A binder for this site on a cyanobacterial CP12 domain-containing protein had to reconcile two kinds of chemistry. Acidic side chains, which need polar partners, lay close to aromatic and aliphatic ones, which favor burial, and the chain ended in an arginine. The structures here were computed, and every verdict rests on prediction, not measured affinity.

Target: MGWFSKPKIENELGQYLPDSDAQPCTESEEIGARNRSQAQKKCEKTAEEYGGTDAQVSPTDRAGRWDCKFKVWR

Starting nanobody, numbered sequentially along the chain: QVQLVESGGGLVQAGGSLRLSCAASGYTDGISNMGWYRQAPGKERELVAGIYLKPGKTYYADSVKGRFTISRDNAKNTVYLQMNSLKPEDTAVYYCAANENGYYFYRYWGQGTQVTVSS

The two are predicted to dock like this:
Amino acid sequence: MGWFSKPKIENELGQYLPDSDAQPCTESEEIGARNRSQAQKKCEKTAEEYGGTDAQVSPTDRAGRWDCKFKVWR
Amino acid sequence: QVQLVESGGGLVQAGGSLRLSCAASGYTDGISNMGWYRQAPGKERELVAGIYLKPGKTYYADSVKGRFTISRDNAKNTVYLQMNSLKPEDTAVYYCAANENGYYFYRYWGQGTQVTVSS
């Protein structure tokens, strides 16, 4: 959330649009993977399904379970 | 390239229900999420509810949780907003909107449908 303002808004011609209400949000899913590398790859695929970016994983308190967090605009 | 058409608005007494529909047509392959926004006179447009089309996960504004339900028709590019236990504070123009992959803004908006809740 931090100090970021609204994202820059562009149409298909690269022009900024004044009407957008899209806001940056963090989505998350818990995923299963054998290690961090596999968890990261799975998290990146998960983020794509949401139209999101910047997928990052962190371990949970249960072995083989990872928190997958990514950025979306909603 | 994508058109959104809302329907289902109207006048209803407090405590009543309405169901809004938003039909998407055109090239919809790139749409990541669809949702509903509302704007009351003199207020800024605010998120009401949305759904990510592929994973199916839903999200809601705090003010409508437990009263409104967003859903979609798996066979069509249509989302629904079931609005129960309506309050006068829910009175607004409701807009359907869709976000496209690779964009940081809602590229497509419907024309809006009026919901008026009388006491």

Initially, the binder's CDR2 lay against target E27, E49, Y50, V72 and R74, while CDR3 reached W73 and residues nearer the N-terminus. Framework R45 made a salt bridge with target D21. Each round modified the incumbent, the best design so far.

## Round 1: N101L/Y104R

In CDR3, N101 grazed target G51 and Y104 packed against target W73. The predicted binding outlook for N101L/Y104R was neutral, and the incumbent stayed. Leucine only brushed target E48 and G51, while arginine still lay against W73, suggesting that this contact did not require an aromatic ring.

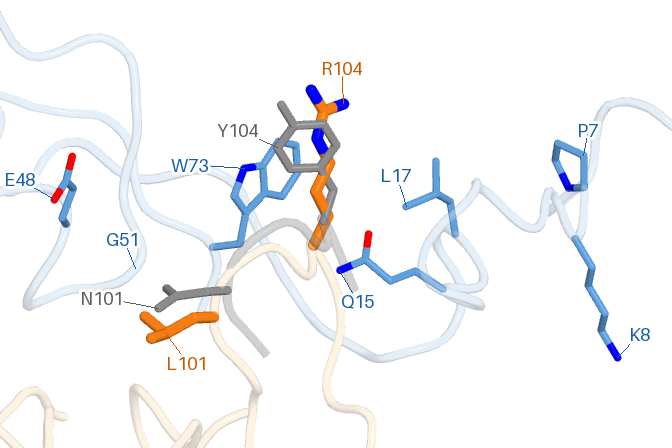
N101L/Y104R near target G51 and W73, with old side chains gray, new ones orange and target residues blue. Only one of the repeated predictions is pictured each time, with dashes for its possible hydrogen bonds; some don't hold up in repeat predictions, and the text doesn't count them.

## Round 2: Y52L/Y59I

In CDR2, Y52 hydrogen-bonded to target E27 and packed against E27, Y50 and V72; Y59 rested on target R74. With both changes, the complex was predicted to be far less stable. No reliable binding arrangement emerged. Aliphatic replacements offered neither hydroxyls nor flat rings, though the damage could not be divided between them.

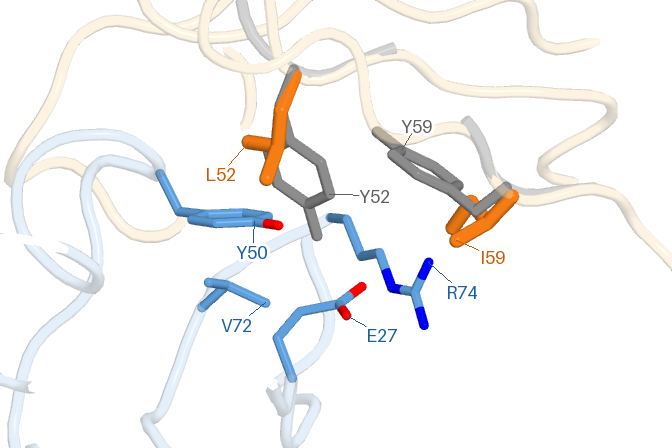
Y52L/Y59I overlaid on the earlier pose, near target E27, Y50, V72 and R74.

## Round 3: Y103S

Y103, in CDR3, had no persistent target contact. Given Y103S, predicted binding rose, and the variant became the incumbent. Serine barely reached target A22 and W73, so contacts did not explain the gain. Shedding an unused bulky ring may have helped the loop settle.

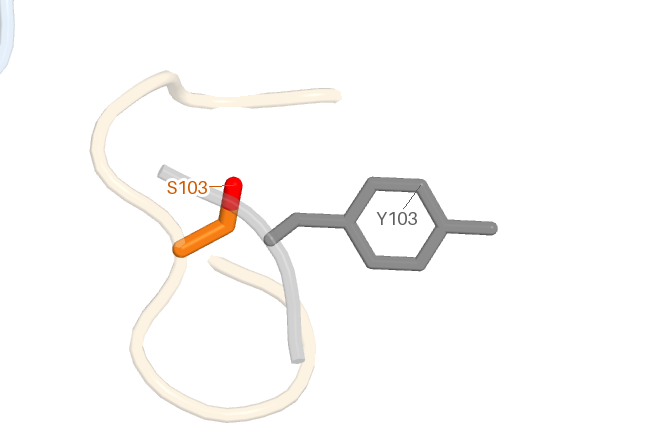
Y103S, with the old binder overlaid on the new pose and no target residue close enough to draw.

## Round 4: P55V/Y106R

P55 in CDR2 packed against the target's helical E49 and Y50, and Y106 in CDR3 against target A22 and R74. In this variant, predicted binding was stronger, and both changes were kept.

Valine preserved proline's contacts, whereas R106 found no stable partner. The binder shifted: F105 took over from Y104 on target W73, and R107 gained packing on target A22 and a hydrogen bond to the R74 backbone. That rearrangement may explain the benefit, but neither change was isolated.

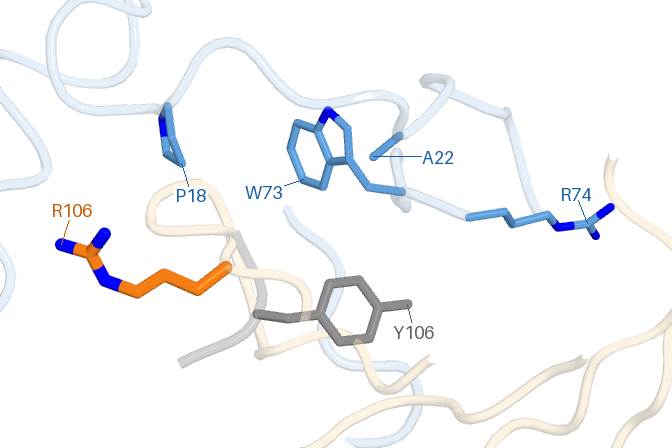
Y106R near target P18, A22, W73 and R74.

## Round 5: Y52R/F105L

Y52 now hydrogen-bonded to both target E27 and R74 while keeping its packing, and F105 lay against target A22 and W73. The predicted outlook for Y52R/F105L was strongly negative, and no credible pose was found. Arginine might have paired with E27, but plausibly fitted poorly beside V72 and the positive R74. Losing the F105 ring could also have contributed.

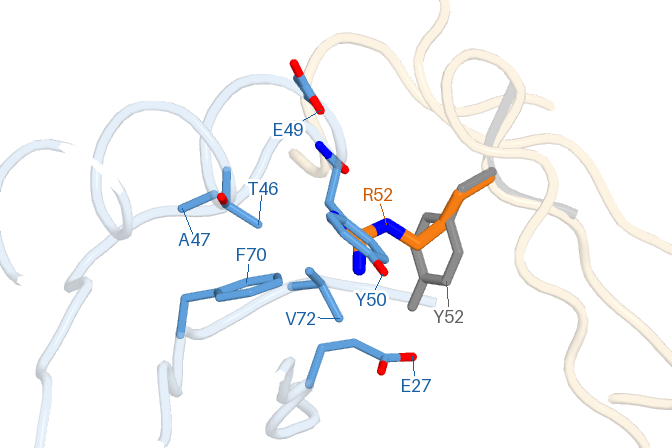
Y52R overlaid on the earlier pose, near target E27, Y50 and V72.

## Round 6: Y59Q/G102Y

Y59 packed on target R74, and G102 in CDR3 skimmed target G51 and T53. With these changes, the modelled complex was less stable.

Yet Q59 kept the packing and added a hydrogen bond to R74. Y102 made a backbone-to-backbone hydrogen bond with target G51 and packed against T53, K71, V72 and W73. The binder moved, however, and its N99 lost a hydrogen bond to the W73 backbone. The added contacts may have come at the expense of overall fit.

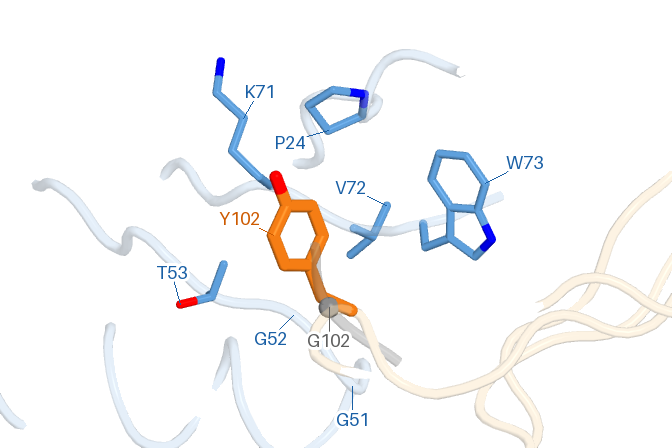
G102Y near target G51, T53, K71, V72 and W73, with the old binder overlaid on the new pose.

## Round 7: Y52K/Y104F

Y52 sat among target E27, Y50, V72 and R74, while Y104 now touched target K8. Predicted binding dropped sharply with Y52K/Y104F, leaving no dependable pose. Y104F removed only a hydroxyl, so the likelier cause was exchanging the ring at 52 for a flexible cation.

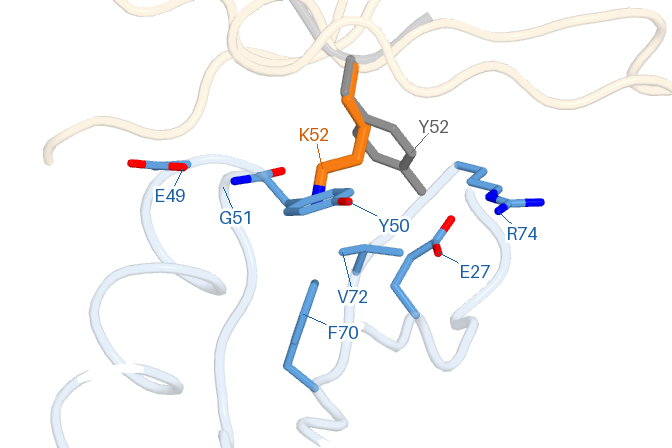
Y52K overlaid on the earlier pose, near target E27, Y50, V72 and R74.

## Round 8: F105M

F105 packed against target A22 and W73. In the F105M variant, computed binding was about as strong as in the incumbent, which stayed. Methionine retained only the W73 contact, so a flexible hydrophobic side chain apparently sufficed.

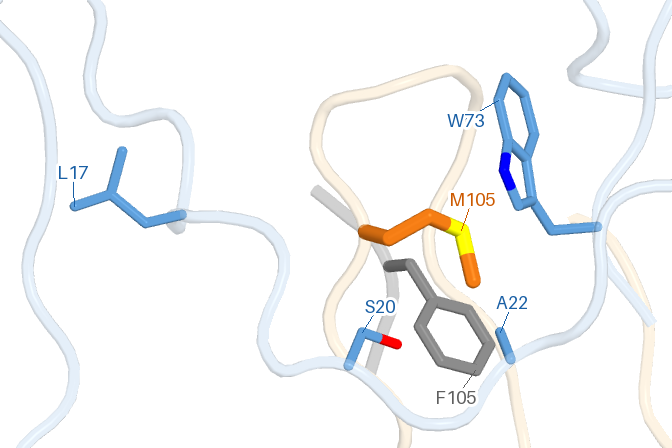
F105M near target L17, A22 and W73.

## Round 9: Y52N/S103L

Y52 bridged target E27 and R74, while S103 just reached target T53. The predicted outlook for this pair was strongly negative, with no convincing pose. Asparagine can hydrogen-bond, but probably lacked tyrosine's reach and packing surface. Restoring bulk at 103 may have added a cost.

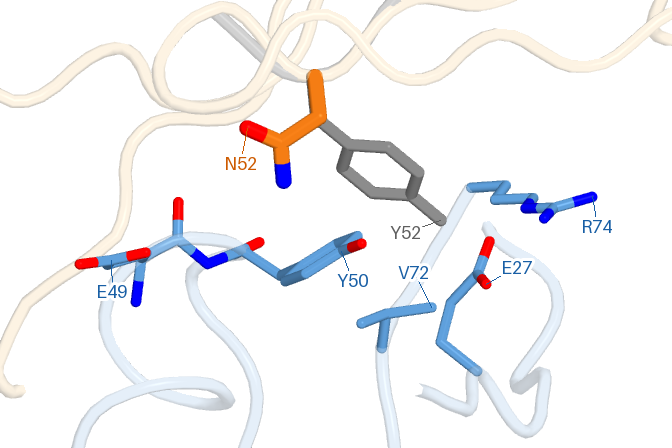
Y52N overlaid on the earlier pose, near target E27, Y50, V72 and R74.

## Round 10: Y52A/Y104N

The Y52 ring rested against target Y50 and V72, and Y104 against target K8. With Y52A/Y104N, the complex was expected to be far less stable. The binder had no well-defined placement. Alanine removed both ring and hydroxyl, and although Y104N confounded the result, loss of Y52 was common to every such collapse.

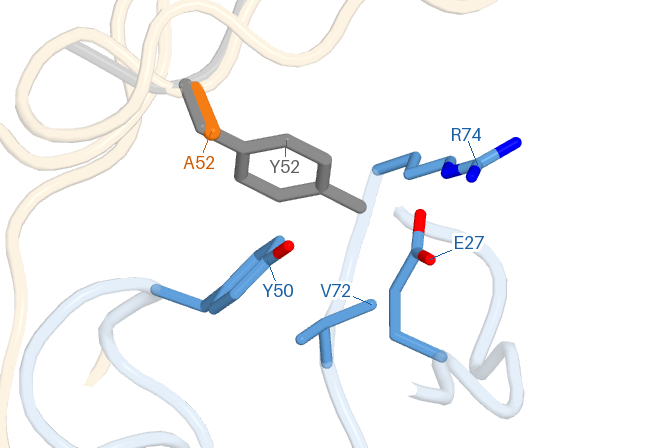
Y52A overlaid on the earlier pose, near target E27, Y50, V72 and R74.

## Round 11: G102D/F105Y

G102 lightly touched target G51 and T53, and F105 packed on target A22 and W73. Given both changes, predicted binding stayed level, and neither was kept. D102 had no lasting contact, Y105 merely grazed target Y16, and binder N101 left target G51. These CDR3 contacts appeared dispensable, at least in this combination.

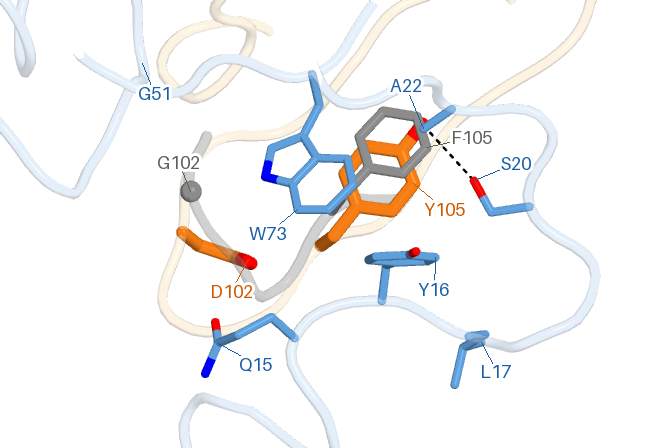
G102D/F105Y near target Y16, A22, G51 and W73.

## Round 12: Y52W/S103T

Y52 held its hydrogen bonds to target E27 and R74, and S103 brushed target T53. In this variant, predicted binding was weaker than in the incumbent.

The complex did retain a pose. W52 packed against target E27, Y50, V72 and R74 and hydrogen-bonded to E27, but not R74; T103 made no consistent contact. Binder N33 and N99 lost their hydrogen bonds to the target W73 backbone, and R107 left A22, although N101 gained a backbone partner in W73 and K57 one in target S28. A larger ring seemed an imperfect substitute, with threonine's share unresolved.

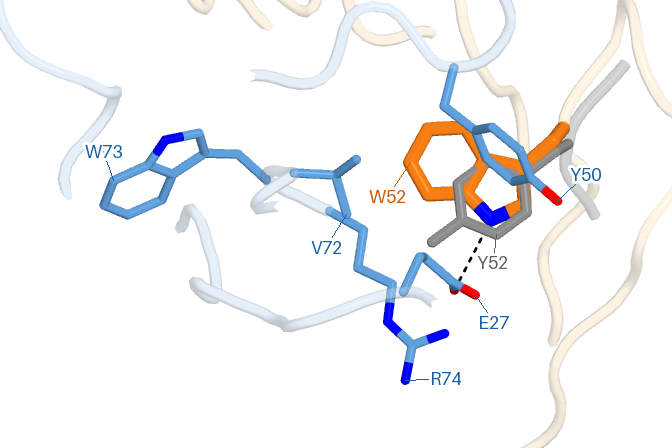
Y52W near target E27, Y50, V72, W73 and R74.

## Round 13: D29S/N33H

In CDR1, D29 made no sustained contact, while N33 hydrogen-bonded to the target W73 backbone. The predicted outlook for D29S/N33H was positive, and this became the incumbent. S29 remained unengaged and H33 preserved the bond, while the binder shifted and N99 lost its own bond to W73. Contacts did not explain the improvement, and neither change could be credited alone.

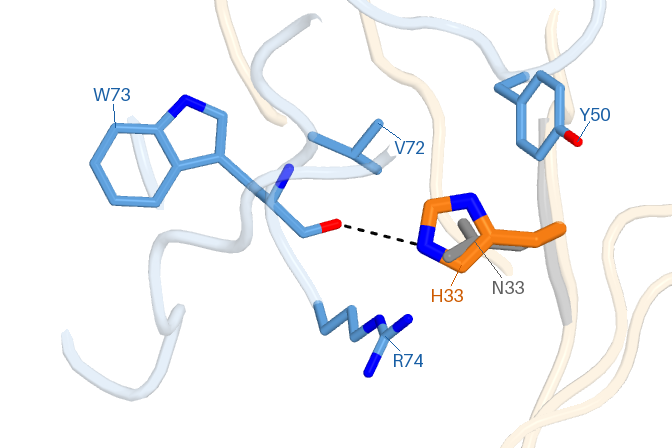
N33H near target Y50, V72, W73 and R74, with the old binder overlaid on the new pose.

## Round 14: S29K/R106K

S29 had no regular partner, and R106 now packed against target Y16. With S29K/R106K, the modelled complex was less stable. Neither lysine held a contact. In the shifted pose, binder N101 left target G51, although N99 regained the W73 backbone, F105 reached target L17 and framework W109 met target D21. Losing arginine's packing on Y16 was one possible cause, but K29 was another.

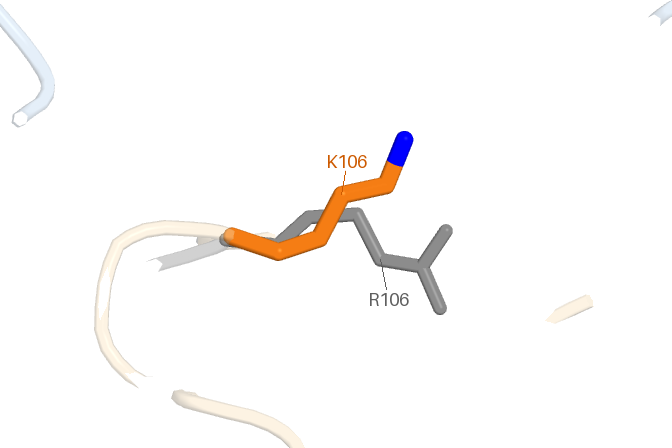
R106K, with the old binder overlaid on the new pose and no target residue close enough to draw.

## Round 15: S32Y/N101Y

S32 in CDR1 skimmed target Y50 and G51; N101 packed on G51 and hydrogen-bonded to the target W73 backbone. Predicted binding dropped with the two tyrosines.

Y32 packed on Y50 and G51 and bonded to the W73 backbone, while Y101 kept G51 and bonded to the target E48 backbone. As the binder shifted, H33 and R107 picked up contacts with target R74 and D21, respectively. However, H33 lost its W73 bond and R45 its D21 salt bridge, suggesting that the added bulk displaced better interactions.

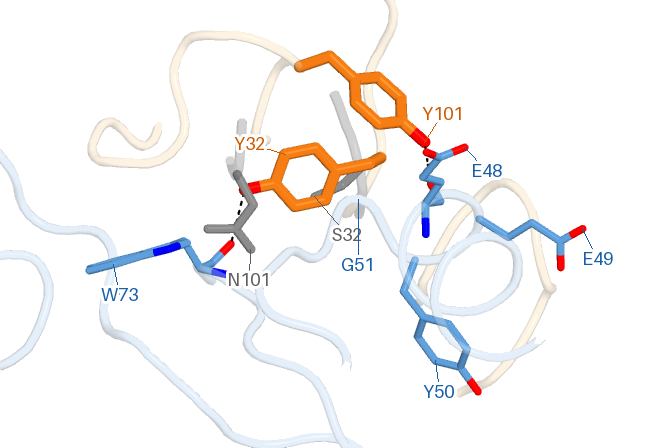
S32Y/N101Y near target E48, Y50, G51 and W73, with the old binder overlaid on the new pose.

## Round 16: N101Q

N101 touched target G51 and bonded to the W73 backbone. In the N101Q variant, predicted binding roughly matched that of the incumbent, which stayed. The longer amide kept the packing but lost the hydrogen bond, and a shift brought binder W109 against target D21. Either the bond mattered little or the new contact compensated.

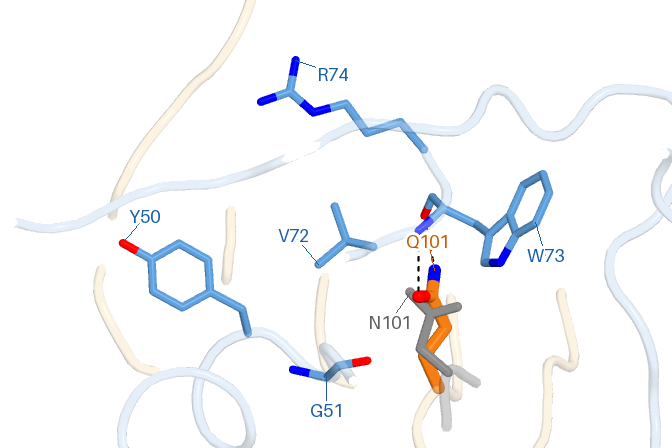
N101Q near target G51, V72 and W73.

## Round 17: S29K

S29 had no persistent contact with the target. The predicted outlook for S29K alone was negative. Lysine also found no partner, but the pose shifted: N101 left target G51, N99 regained the W73 backbone and F105 met target Y16. Repulsion from the target's lysine-bearing N-terminus was conceivable, though no contact demonstrated it. This change could therefore account for round 14 without implicating R106K.

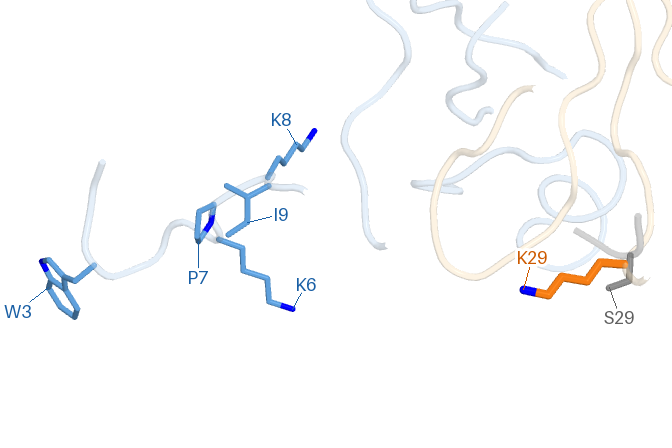
S29K near target W3, K6, P7, K8 and I9.

## What the target wanted

The best design came from round 13 and carried D29S/N33H/P55V/Y103S/Y106R. Its predicted binding was far better than the starting nanobody's, though confidence in the modelled interface was only moderate.

Final sequence: QVQLVESGGGLVQAGGSLRLSCAASGYTSGISHMGWYRQAPGKERELVAGIYLKVGKTYYADSVKGRFTISRDNAKNTVYLQMNSLKPEDTAVYYCAANENGSYFRRYWGQGTQVTVSS

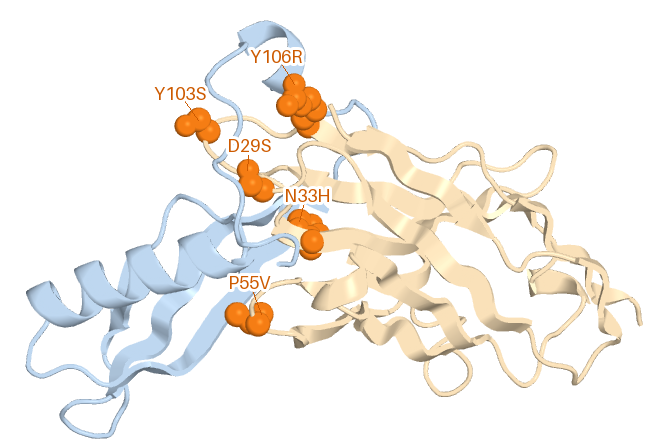
The final complex, with the target pale blue, the binder pale orange and changed side chains as orange spheres.

Above all, the predictions favored tyrosine at binder position 52, where it packed on target Y50 and V72 and hydrogen-bonded to E27 and R74. It was never changed alone, but every replacement variant fared worse, and only tryptophan preserved a pose. Around it, V55 supplied compact packing on target E49 and Y50, and Y59 a ring against R74. The cations K57 and R45, neither varied, paired with target E27 and D21.

The favored design also offered hydrogen-bonding groups to the target's terminal backbone, with H33 and N101 meeting W73 and R107 meeting R74. Y104 and R106 packed on target Y16. CDR3 was fairly tolerant, accepting glutamine at 101 and methionine at 105, but preferred serine to tyrosine at 103.

The predictions argued against non-aromatic residues at 52, lysine at 29, and the combinations that introduced tyrosines at 32 and 101 or at 102, whose new contacts came with a shifted pose and the loss of existing bonds.